# Side-chain changes in a nanobody modelled against a Bacillales universal stress protein

The starting design was a 112-residue nanobody (VHH), modelled with its three binding loops, CDR1 to CDR3, against a helical face of a nucleotide-binding universal stress protein of the UspA family from Bacillales. All structures were computed, and every effect on binding reflects a calculated interface score rather than a measurement.

Target sequence: MGAYKNILLGVDVHGPEGNKPFQQACAYARDHDATLHIATVLNTKGASTQERMDPKLKELKRQAYEILEDYQQQAKEKGVSHVKMILDTGSPKARITRHLVPEYDIDLVVVGATQGNKLENILLGSDAEGIIREAKCDVLTVRE

Starting nanobody: EVQLVESGGGLVQAGGSLRLSCVASGITDGPYYAAWYRQPPGNERDWVATIGPRGDSYADSVKGRFTVSRDNAKNTLYLQMNSLEPEDTATYYCWDMIDDIWGQGTLVTVSS

Backbone model:
Amino acid sequence: MGAYKNILLGVDVHGPEGNKPFQQACAYARDHDATLHIATVLNTKGASTQERMDPKLKELKRQAYEILEDYQQQAKEKGVSHVKMILDTGSPKARITRHLVPEYDIDLVVVGATQGNKLENILLGSDAEGIIREAKCDVLTVRE
Amino acid sequence: EVQLVESGGGLVQAGGSLRLSCVASGITDGPYYAAWYRQPPGNERDWVATIGPRGDSYADSVKGRFTVSRDNAKNTLYLQMNSLEPEDTATYYCWDMIDDIWGQGTLVTVSS
């Protein structure tokens, strides 16, 4: 098996409990001694400077970081040595494939096949097909 | 707009201590989630410490020697650096993770 060095796990509003994509990403990160980047992308529908200052967006960011913190803690408890939290804003597919993958030298993207869809601000599962099509690295789609 | 200004850097001998400050100005709720990063000369920016509502966390290389804290009345984030080593030489940056604003950096040089 080729050695993965930088793995990106896309997550939504759900926590790490019972999260099969998270379990798989942790296993890959342990087996390859890779850095696990746990990312969520708040869908801002073409974010602007005014939207960045919106109190509602700031609250969503706080909530997103709290969720990412839970993932990071549990990844470390599962033996993943290097875990980073990433919060981004914009179009989830585009941000992952065009910005996060090259910025962090990601060689494996892990996404869930279906995720929560009621708050489209933190929704990655609905973009899995697009991520597979556009990413310049391996993509693992995990069913829950 | 929110601005962050780091200060407290300087030249210190190995084994010494420094306290860095990061003062936030403008409209901010304080550094709800904030971090310190450092960039050693000729290297990439490395994470040092994060402070948030659930507590603080540290890179392995600084754990036990560095402490992050805040004073909400002064809207200031601190990094207390003890037992400094030449490998700690870097420009130190603070980051307001919610507002996505970085400071300009403050240079710390640790001589042997």

Numbering is sequential along each chain and follows no antibody scheme. In CDR1, Asp29 and Tyr32 met target Arg62, while Tyr33 lay across target Tyr65, Glu66 and Glu69. Arg54 in CDR2 reached target Glu69, Asp70 and Gln73. In CDR3, Met97, Ile98 and Asp99 covered the target between Lys58 and Tyr65.

All changes were made in the nanobody. Each design was built on, and compared with, the best design so far, called the template.

## 1. p.Ile98Val and p.Asp99Glu

Ile98 rested against target Lys58, Lys61, Arg62 and Tyr65, with a backbone hydrogen bond to Lys61, and Asp99 formed a salt bridge with Lys58. Shortening the first and lengthening the second left the design far behind in the prediction. No reliable pose emerged. The extra methylene of glutamate may have misplaced the charge, although the two changes could not be separated.

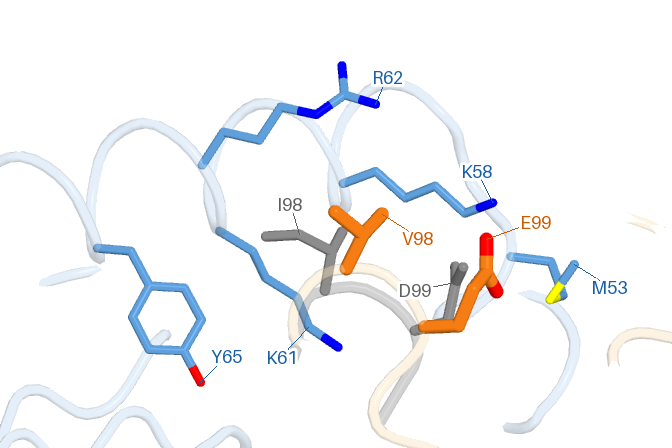
Changes p.Ile98Val and p.Asp99Glu, laid onto the template's pose near target Lys58, Lys61, Arg62 and Tyr65, with old side chains gray, new ones orange and target residues blue. Here and below, any dashes link polar atoms that lie close in one sampled model; only those that persist from model to model count as bonds in the text.

## 2. p.Tyr32Met and p.Pro53Phe

Tyr32 leaned on target Arg62, whereas Pro53 in CDR2 had no consistent contact. The design ranked worse, and its position on the target was uncertain. Methionine lacks a ring to lay against arginine, and phenylalanine may have been awkward in the loop; either could have contributed.

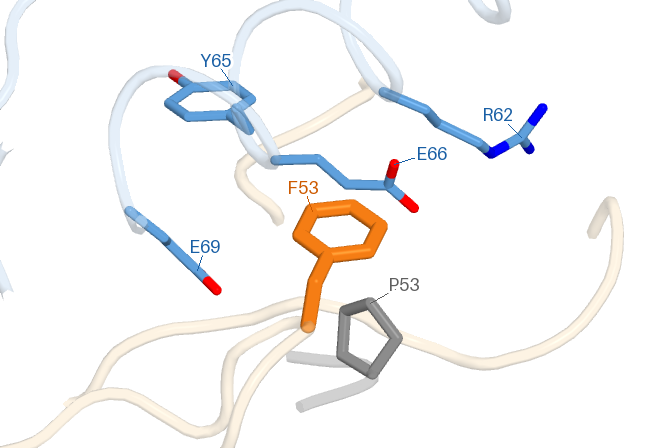
Change p.Pro53Phe, with target Arg62, Tyr65, Glu66 and Glu69.

## 3. p.Tyr32Arg and p.Trp95Asp

Tyr32, beside target Arg62, was replaced along with Trp95 in CDR3, which only grazed target Tyr65. This pair was computed to be strongly unfavorable and could not be placed with confidence. Arginine may have repelled Arg62, while trading a large aromatic for a small acid may have unsettled CDR3.

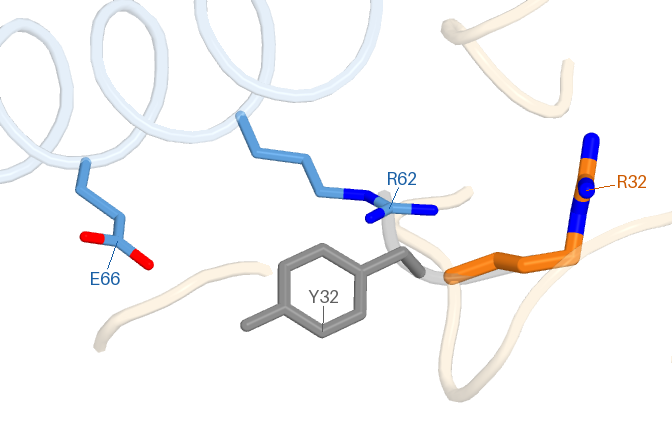
Change p.Tyr32Arg, laid onto the template's pose near target Arg62 and Glu66.

## 4. p.Tyr32Lys and p.Met97Ile

Tyr32 contacted target Arg62, and Met97 lay against target Tyr65. With lysine and isoleucine in their places, the design was far inferior by the score and had no dependable pose. Positive charge near Arg62 was again a possible cause, as was a branched side chain less able than methionine to adapt to the Tyr65 ring.

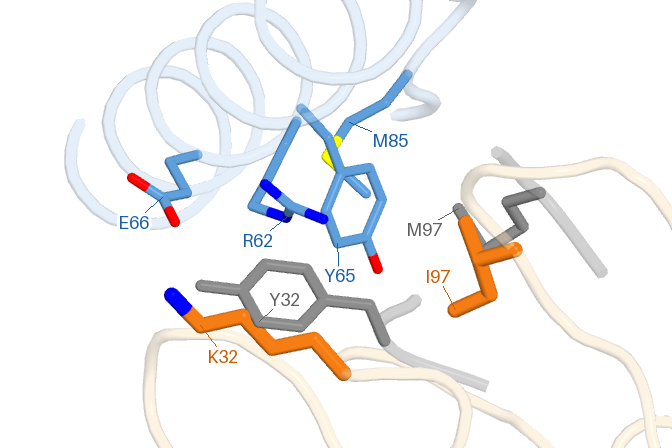
Changes p.Tyr32Lys and p.Met97Ile, with target Arg62, Tyr65, Glu66 and Met85.

## 5. p.Tyr33Ala and p.Ile98Leu

Tyr33 covered target Tyr65, Glu66 and Glu69, hydrogen-bonding to Glu69 and the Glu66 backbone, while Ile98 touched target Lys58, Lys61, Arg62 and Tyr65. The changes were expected to reduce affinity greatly. The model settled on no clear arrangement, plausibly because alanine removed both ring and hydroxyl, though leucine's different branching may also have mattered.

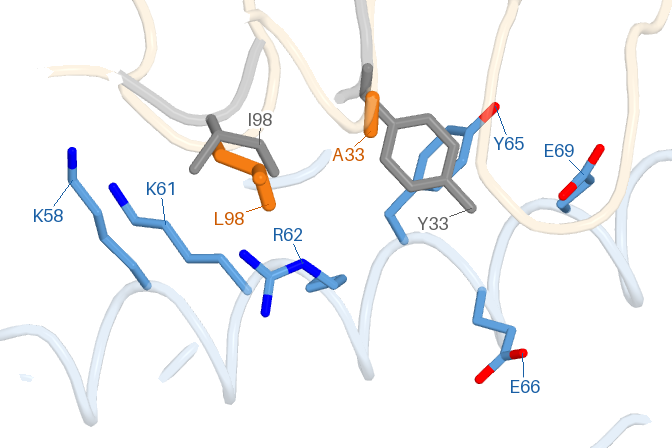
Changes p.Ile98Leu and p.Tyr33Ala, with target Lys58, Lys61, Arg62, Tyr65, Glu66 and Glu69.

## 6. p.Arg54Lys and p.Asp99Asn

Arg54 touched target Glu69, formed a salt bridge with Asp70 and hydrogen-bonded to Gln73; Asp99 paired with target Lys58. The design came out behind in the prediction, without a trustworthy pose. Lysine kept the charge at 54, whereas asparagine removed it at 99, making the loss of the Lys58 salt bridge a reasonable but unproven explanation.

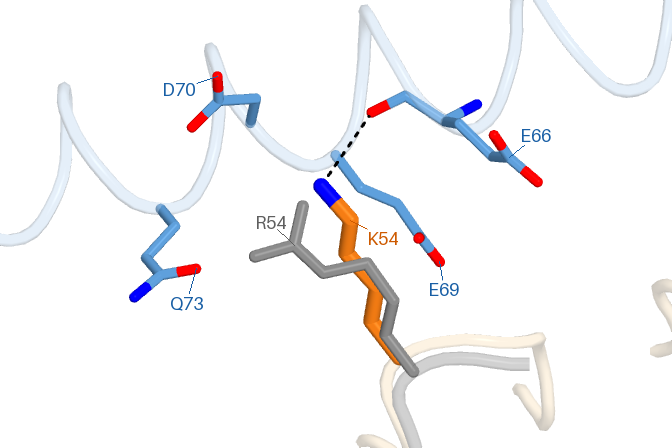
Change p.Arg54Lys, with target Glu66, Glu69, Asp70 and Gln73.

## 7. p.Tyr33Lys and p.Arg54Glu

Both original residues touched target Glu69, with Tyr33 also covering Tyr65 and Glu66, and Arg54 reaching Asp70 and Gln73. Their replacement was computed to be unfavorable, and the binding geometry was unresolved. Glutamate at 54 would probably have faced two like charges, and lysine at 33 offered no flat surface for Tyr65.

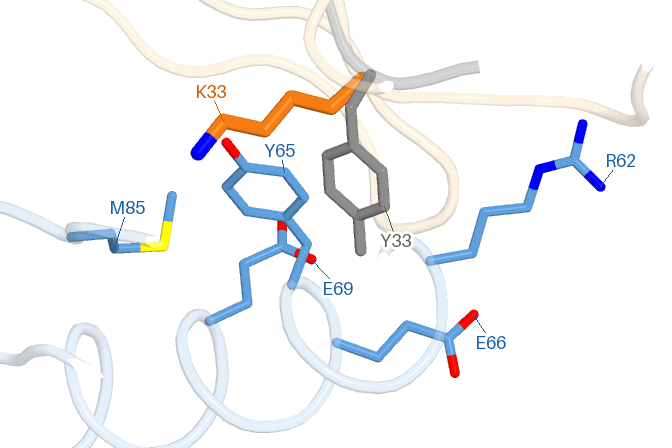
Change p.Tyr33Lys, laid onto the template's pose near target Arg62, Tyr65, Glu66, Glu69 and Met85.

## 8. p.Tyr33His and p.Arg54Lys

Here the same two neighbours of target Glu69 kept their general character, one aromatic and one basic. The design ranked worse and lacked a well-defined pose. Histidine may have been too short to reproduce tyrosine's hydrogen bonds, but its effect was not isolated. The starting design remained the template.

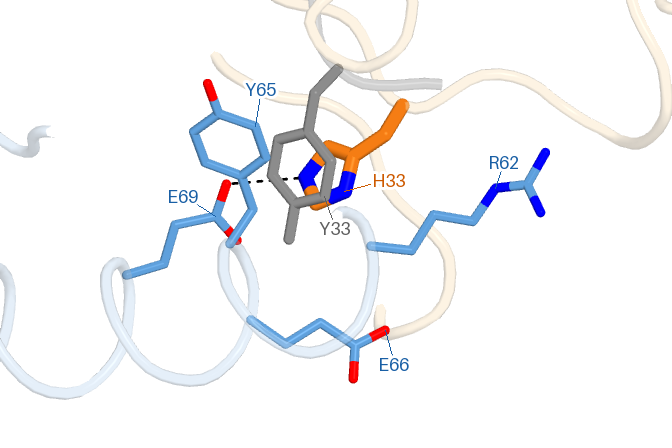
Change p.Tyr33His, with target Arg62, Tyr65, Glu66 and Glu69.

## 9. p.Pro53Arg and p.Arg54Asn

Pro53 had no regular partner, while Arg54 engaged target Glu69, Asp70 and Gln73. Moving the positive charge back by one position gave a design that came out ahead in the prediction and became the template.

Arg53 formed a salt bridge with target Glu66 and a backbone hydrogen bond with Glu69, although it also approached the like-charged Arg62. Asn54 touched Glu69 and made another backbone hydrogen bond to it. These additions apparently outweighed the loss of the Asp70 and Gln73 interactions and of Tyr33's bond to the Glu66 backbone.

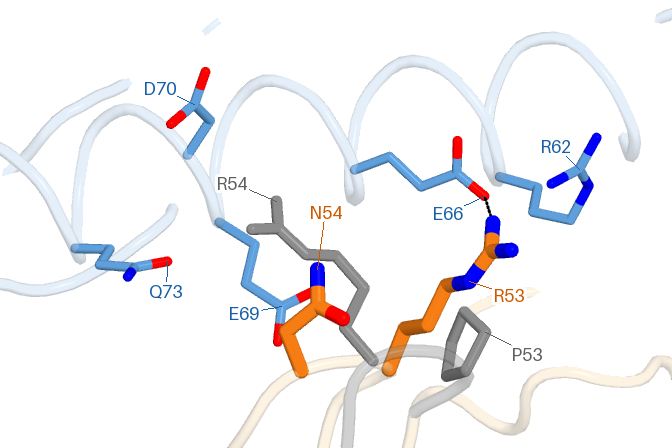
Changes p.Arg54Asn and p.Pro53Arg, with target Arg62, Glu66, Glu69, Asp70 and Gln73.

## 10. p.Tyr33Leu and p.Asp99Thr

In the new template, Tyr33 lay against target Tyr65 and Glu69 and hydrogen-bonded to the latter, and Asp99 still paired with target Lys58. The design ranked far worse. No convincing complex was obtained, perhaps because leucine could not supply the hydrogen bond, nor threonine the salt bridge.

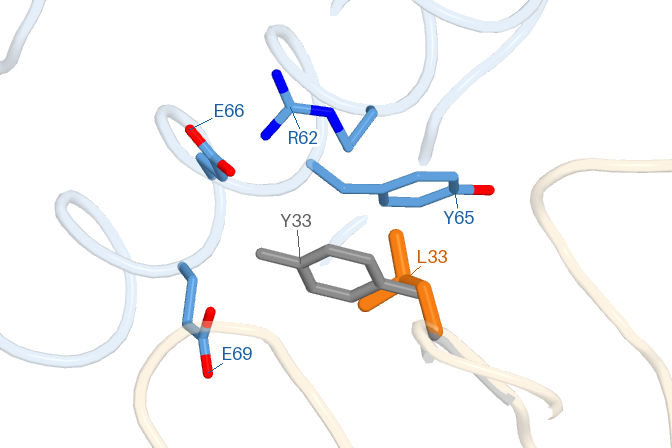
Change p.Tyr33Leu, laid onto the template's pose near target Arg62, Tyr65, Glu66 and Glu69.

## 11. p.Ser57Gly and p.Ile98Asn

Ser57 in CDR2 only brushed target Gln72 and Lys76, whereas Ile98 nestled among target Lys58, Lys61, Arg62 and Tyr65. A large reduction in affinity was expected from this pair, and the pose was indeterminate. A polar amide probably suited the Tyr65 ring and the hydrocarbon stems of the basic residues poorly; glycine may also have loosened CDR2.

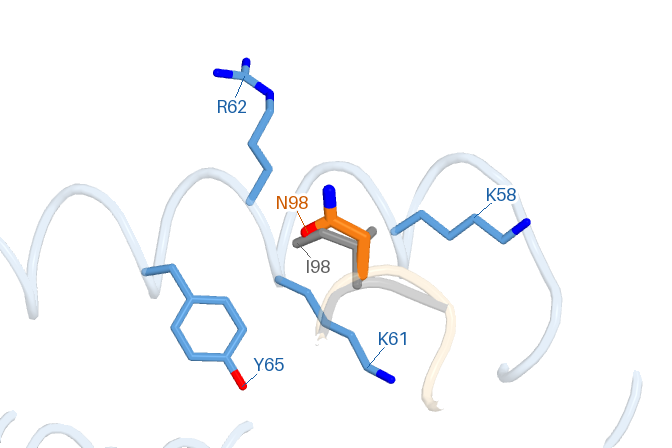
Change p.Ile98Asn, laid onto the template's pose near target Lys58, Lys61, Arg62 and Tyr65.

## 12. p.Pro31Glu and p.Tyr33Gly

Pro31 in CDR1 made no lasting contact, and Tyr33 engaged target Tyr65 and Glu69. By the score, the result was far inferior, with no credible placement. Removing the entire side chain at 33 was the likelier cause, though both changes could have made the loop more flexible.

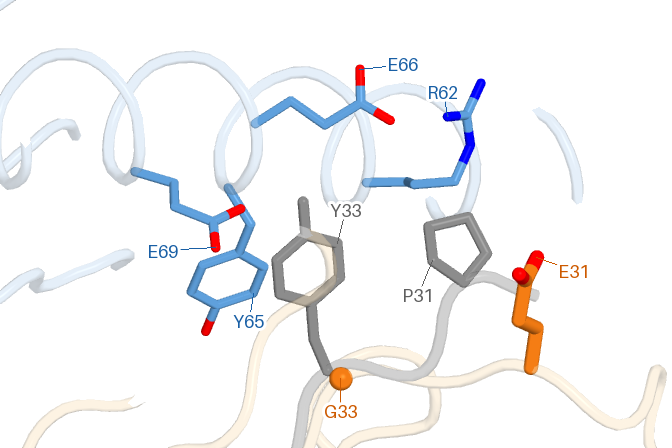
Changes p.Tyr33Gly and p.Pro31Glu, laid onto the template's pose near target Arg62, Tyr65, Glu66 and Glu69.

## 13. p.Pro31Leu and p.Asn54Lys

Pro31 had no stable partner, while Asn54 touched target Glu69 and made a backbone hydrogen bond to it. The changes were expected to enhance affinity greatly, and this design became the template.

Lys54 kept both Glu69 interactions and restored a salt bridge with target Asp70, so CDR2 now offered two positive charges to the acidic patch. That was the most visible explanation, but Leu31, which made no consistent contact, could have helped indirectly. Lysine at 54 had also appeared in designs 6 and 8, so its value may have depended on Arg53, or been masked there by the accompanying changes.

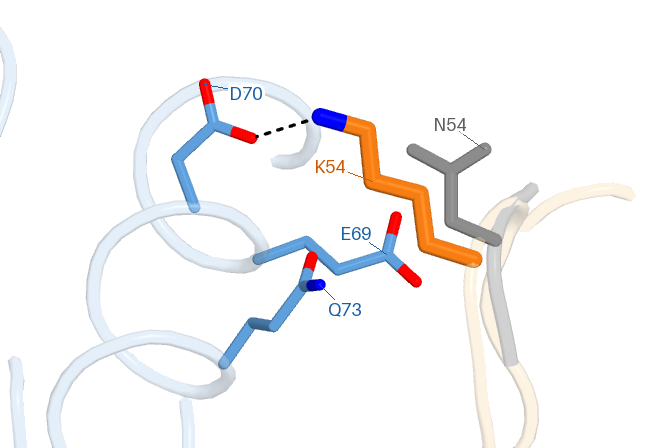
Change p.Asn54Lys, with target Glu69, Asp70 and Gln73.

## 14. p.Lys54Leu and p.Asp56Ile

Lys54 engaged target Glu69 and Asp70, and Asp56 in CDR2 made a backbone hydrogen bond with target Lys76. With both made hydrophobic, the design ranked about level with the template, which was retained.

Leu54 kept the Glu69 interactions and touched Gln73. Ile56 had no steady partner, and Gly55 lost its backbone hydrogen bond to Glu69. However, Arg53 gained a salt bridge with Asp70 and a hydrogen bond to the Glu66 backbone. This may have offset the losses, suggesting that Asp70 could be served from either position.

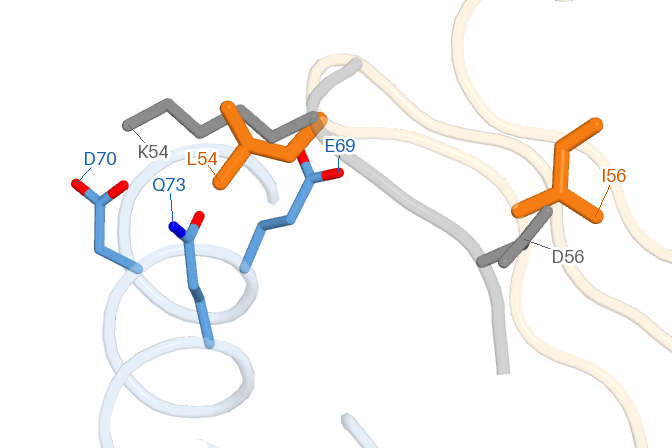
Changes p.Lys54Leu and p.Asp56Ile, with target Glu69, Asp70 and Gln73.

## 15. p.Ser57Asp and p.Ile98Val

Ser57 lightly touched target Gln72 and Lys76, and Ile98 contacted target Lys58, Lys61, Arg62 and Tyr65. This combination was computed to be favorable and was carried forward.

Asp57 formed a salt bridge with Lys76, the probable source of the gain. Val98 lost the Lys61 contact but kept the other three. Valine was thus tolerated here, which cast more suspicion on p.Asp99Glu in design 1, although the templates differed.

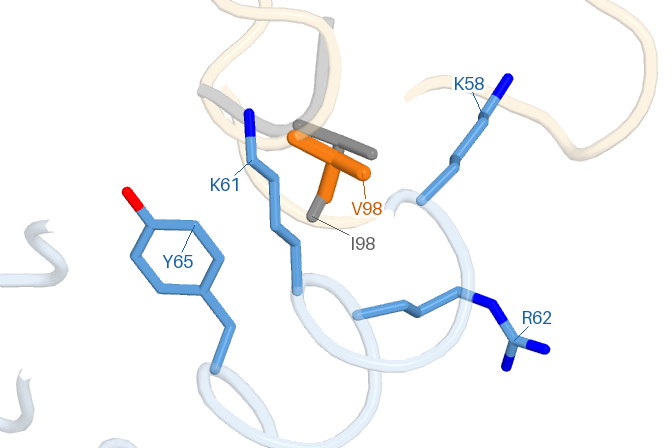
Change p.Ile98Val, with target Lys58, Lys61, Arg62 and Tyr65.

## The resulting interface and what the predictions favor

Design 15 was the best overall, ranking far better than the start with a confidently predicted interface. It carried p.Pro31Leu, p.Pro53Arg, p.Arg54Lys, p.Ser57Asp and p.Ile98Val.

Final nanobody: EVQLVESGGGLVQAGGSLRLSCVASGITDGLYYAAWYRQPPGNERDWVATIGRKGDDYADSVKGRFTVSRDNAKNTLYLQMNSLEPEDTATYYCWDMVDDIWGQGTLVTVSS

In this model, Asp29 paired with target Lys58 instead of Arg62, and framework residues Trp47 and Asp60 reached the target's strand residues Lys84 and His82, respectively.

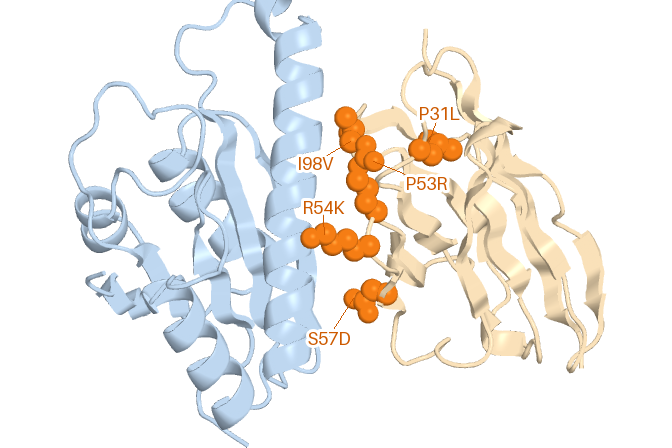
The final complex, with the target pale blue, the nanobody pale orange and side chains differing from the start as orange spheres.

The predictions favor a binder that matches the charges along the target helix. Acidic residues at nanobody positions 29 and 99 met target Lys58, and one at 57 met Lys76. Between them, basic residues at 53 and 54 met target Glu66 and Asp70, while positions 53 to 55 made backbone hydrogen bonds with Glu69. Leucine at 54 was tolerated when Arg53 took over Asp70. Around target Tyr65, the predictions favor tyrosine at 33, which also bonded to Glu69, methionine at 97, and valine or isoleucine at 98.

Every design that replaced Tyr32, Tyr33 or Asp99 ranked worse, as did those with leucine or asparagine at 98 or glutamate at 54. Because changes always came in pairs, none was shown to be harmful alone, but these are the ones the predictions suggest avoiding.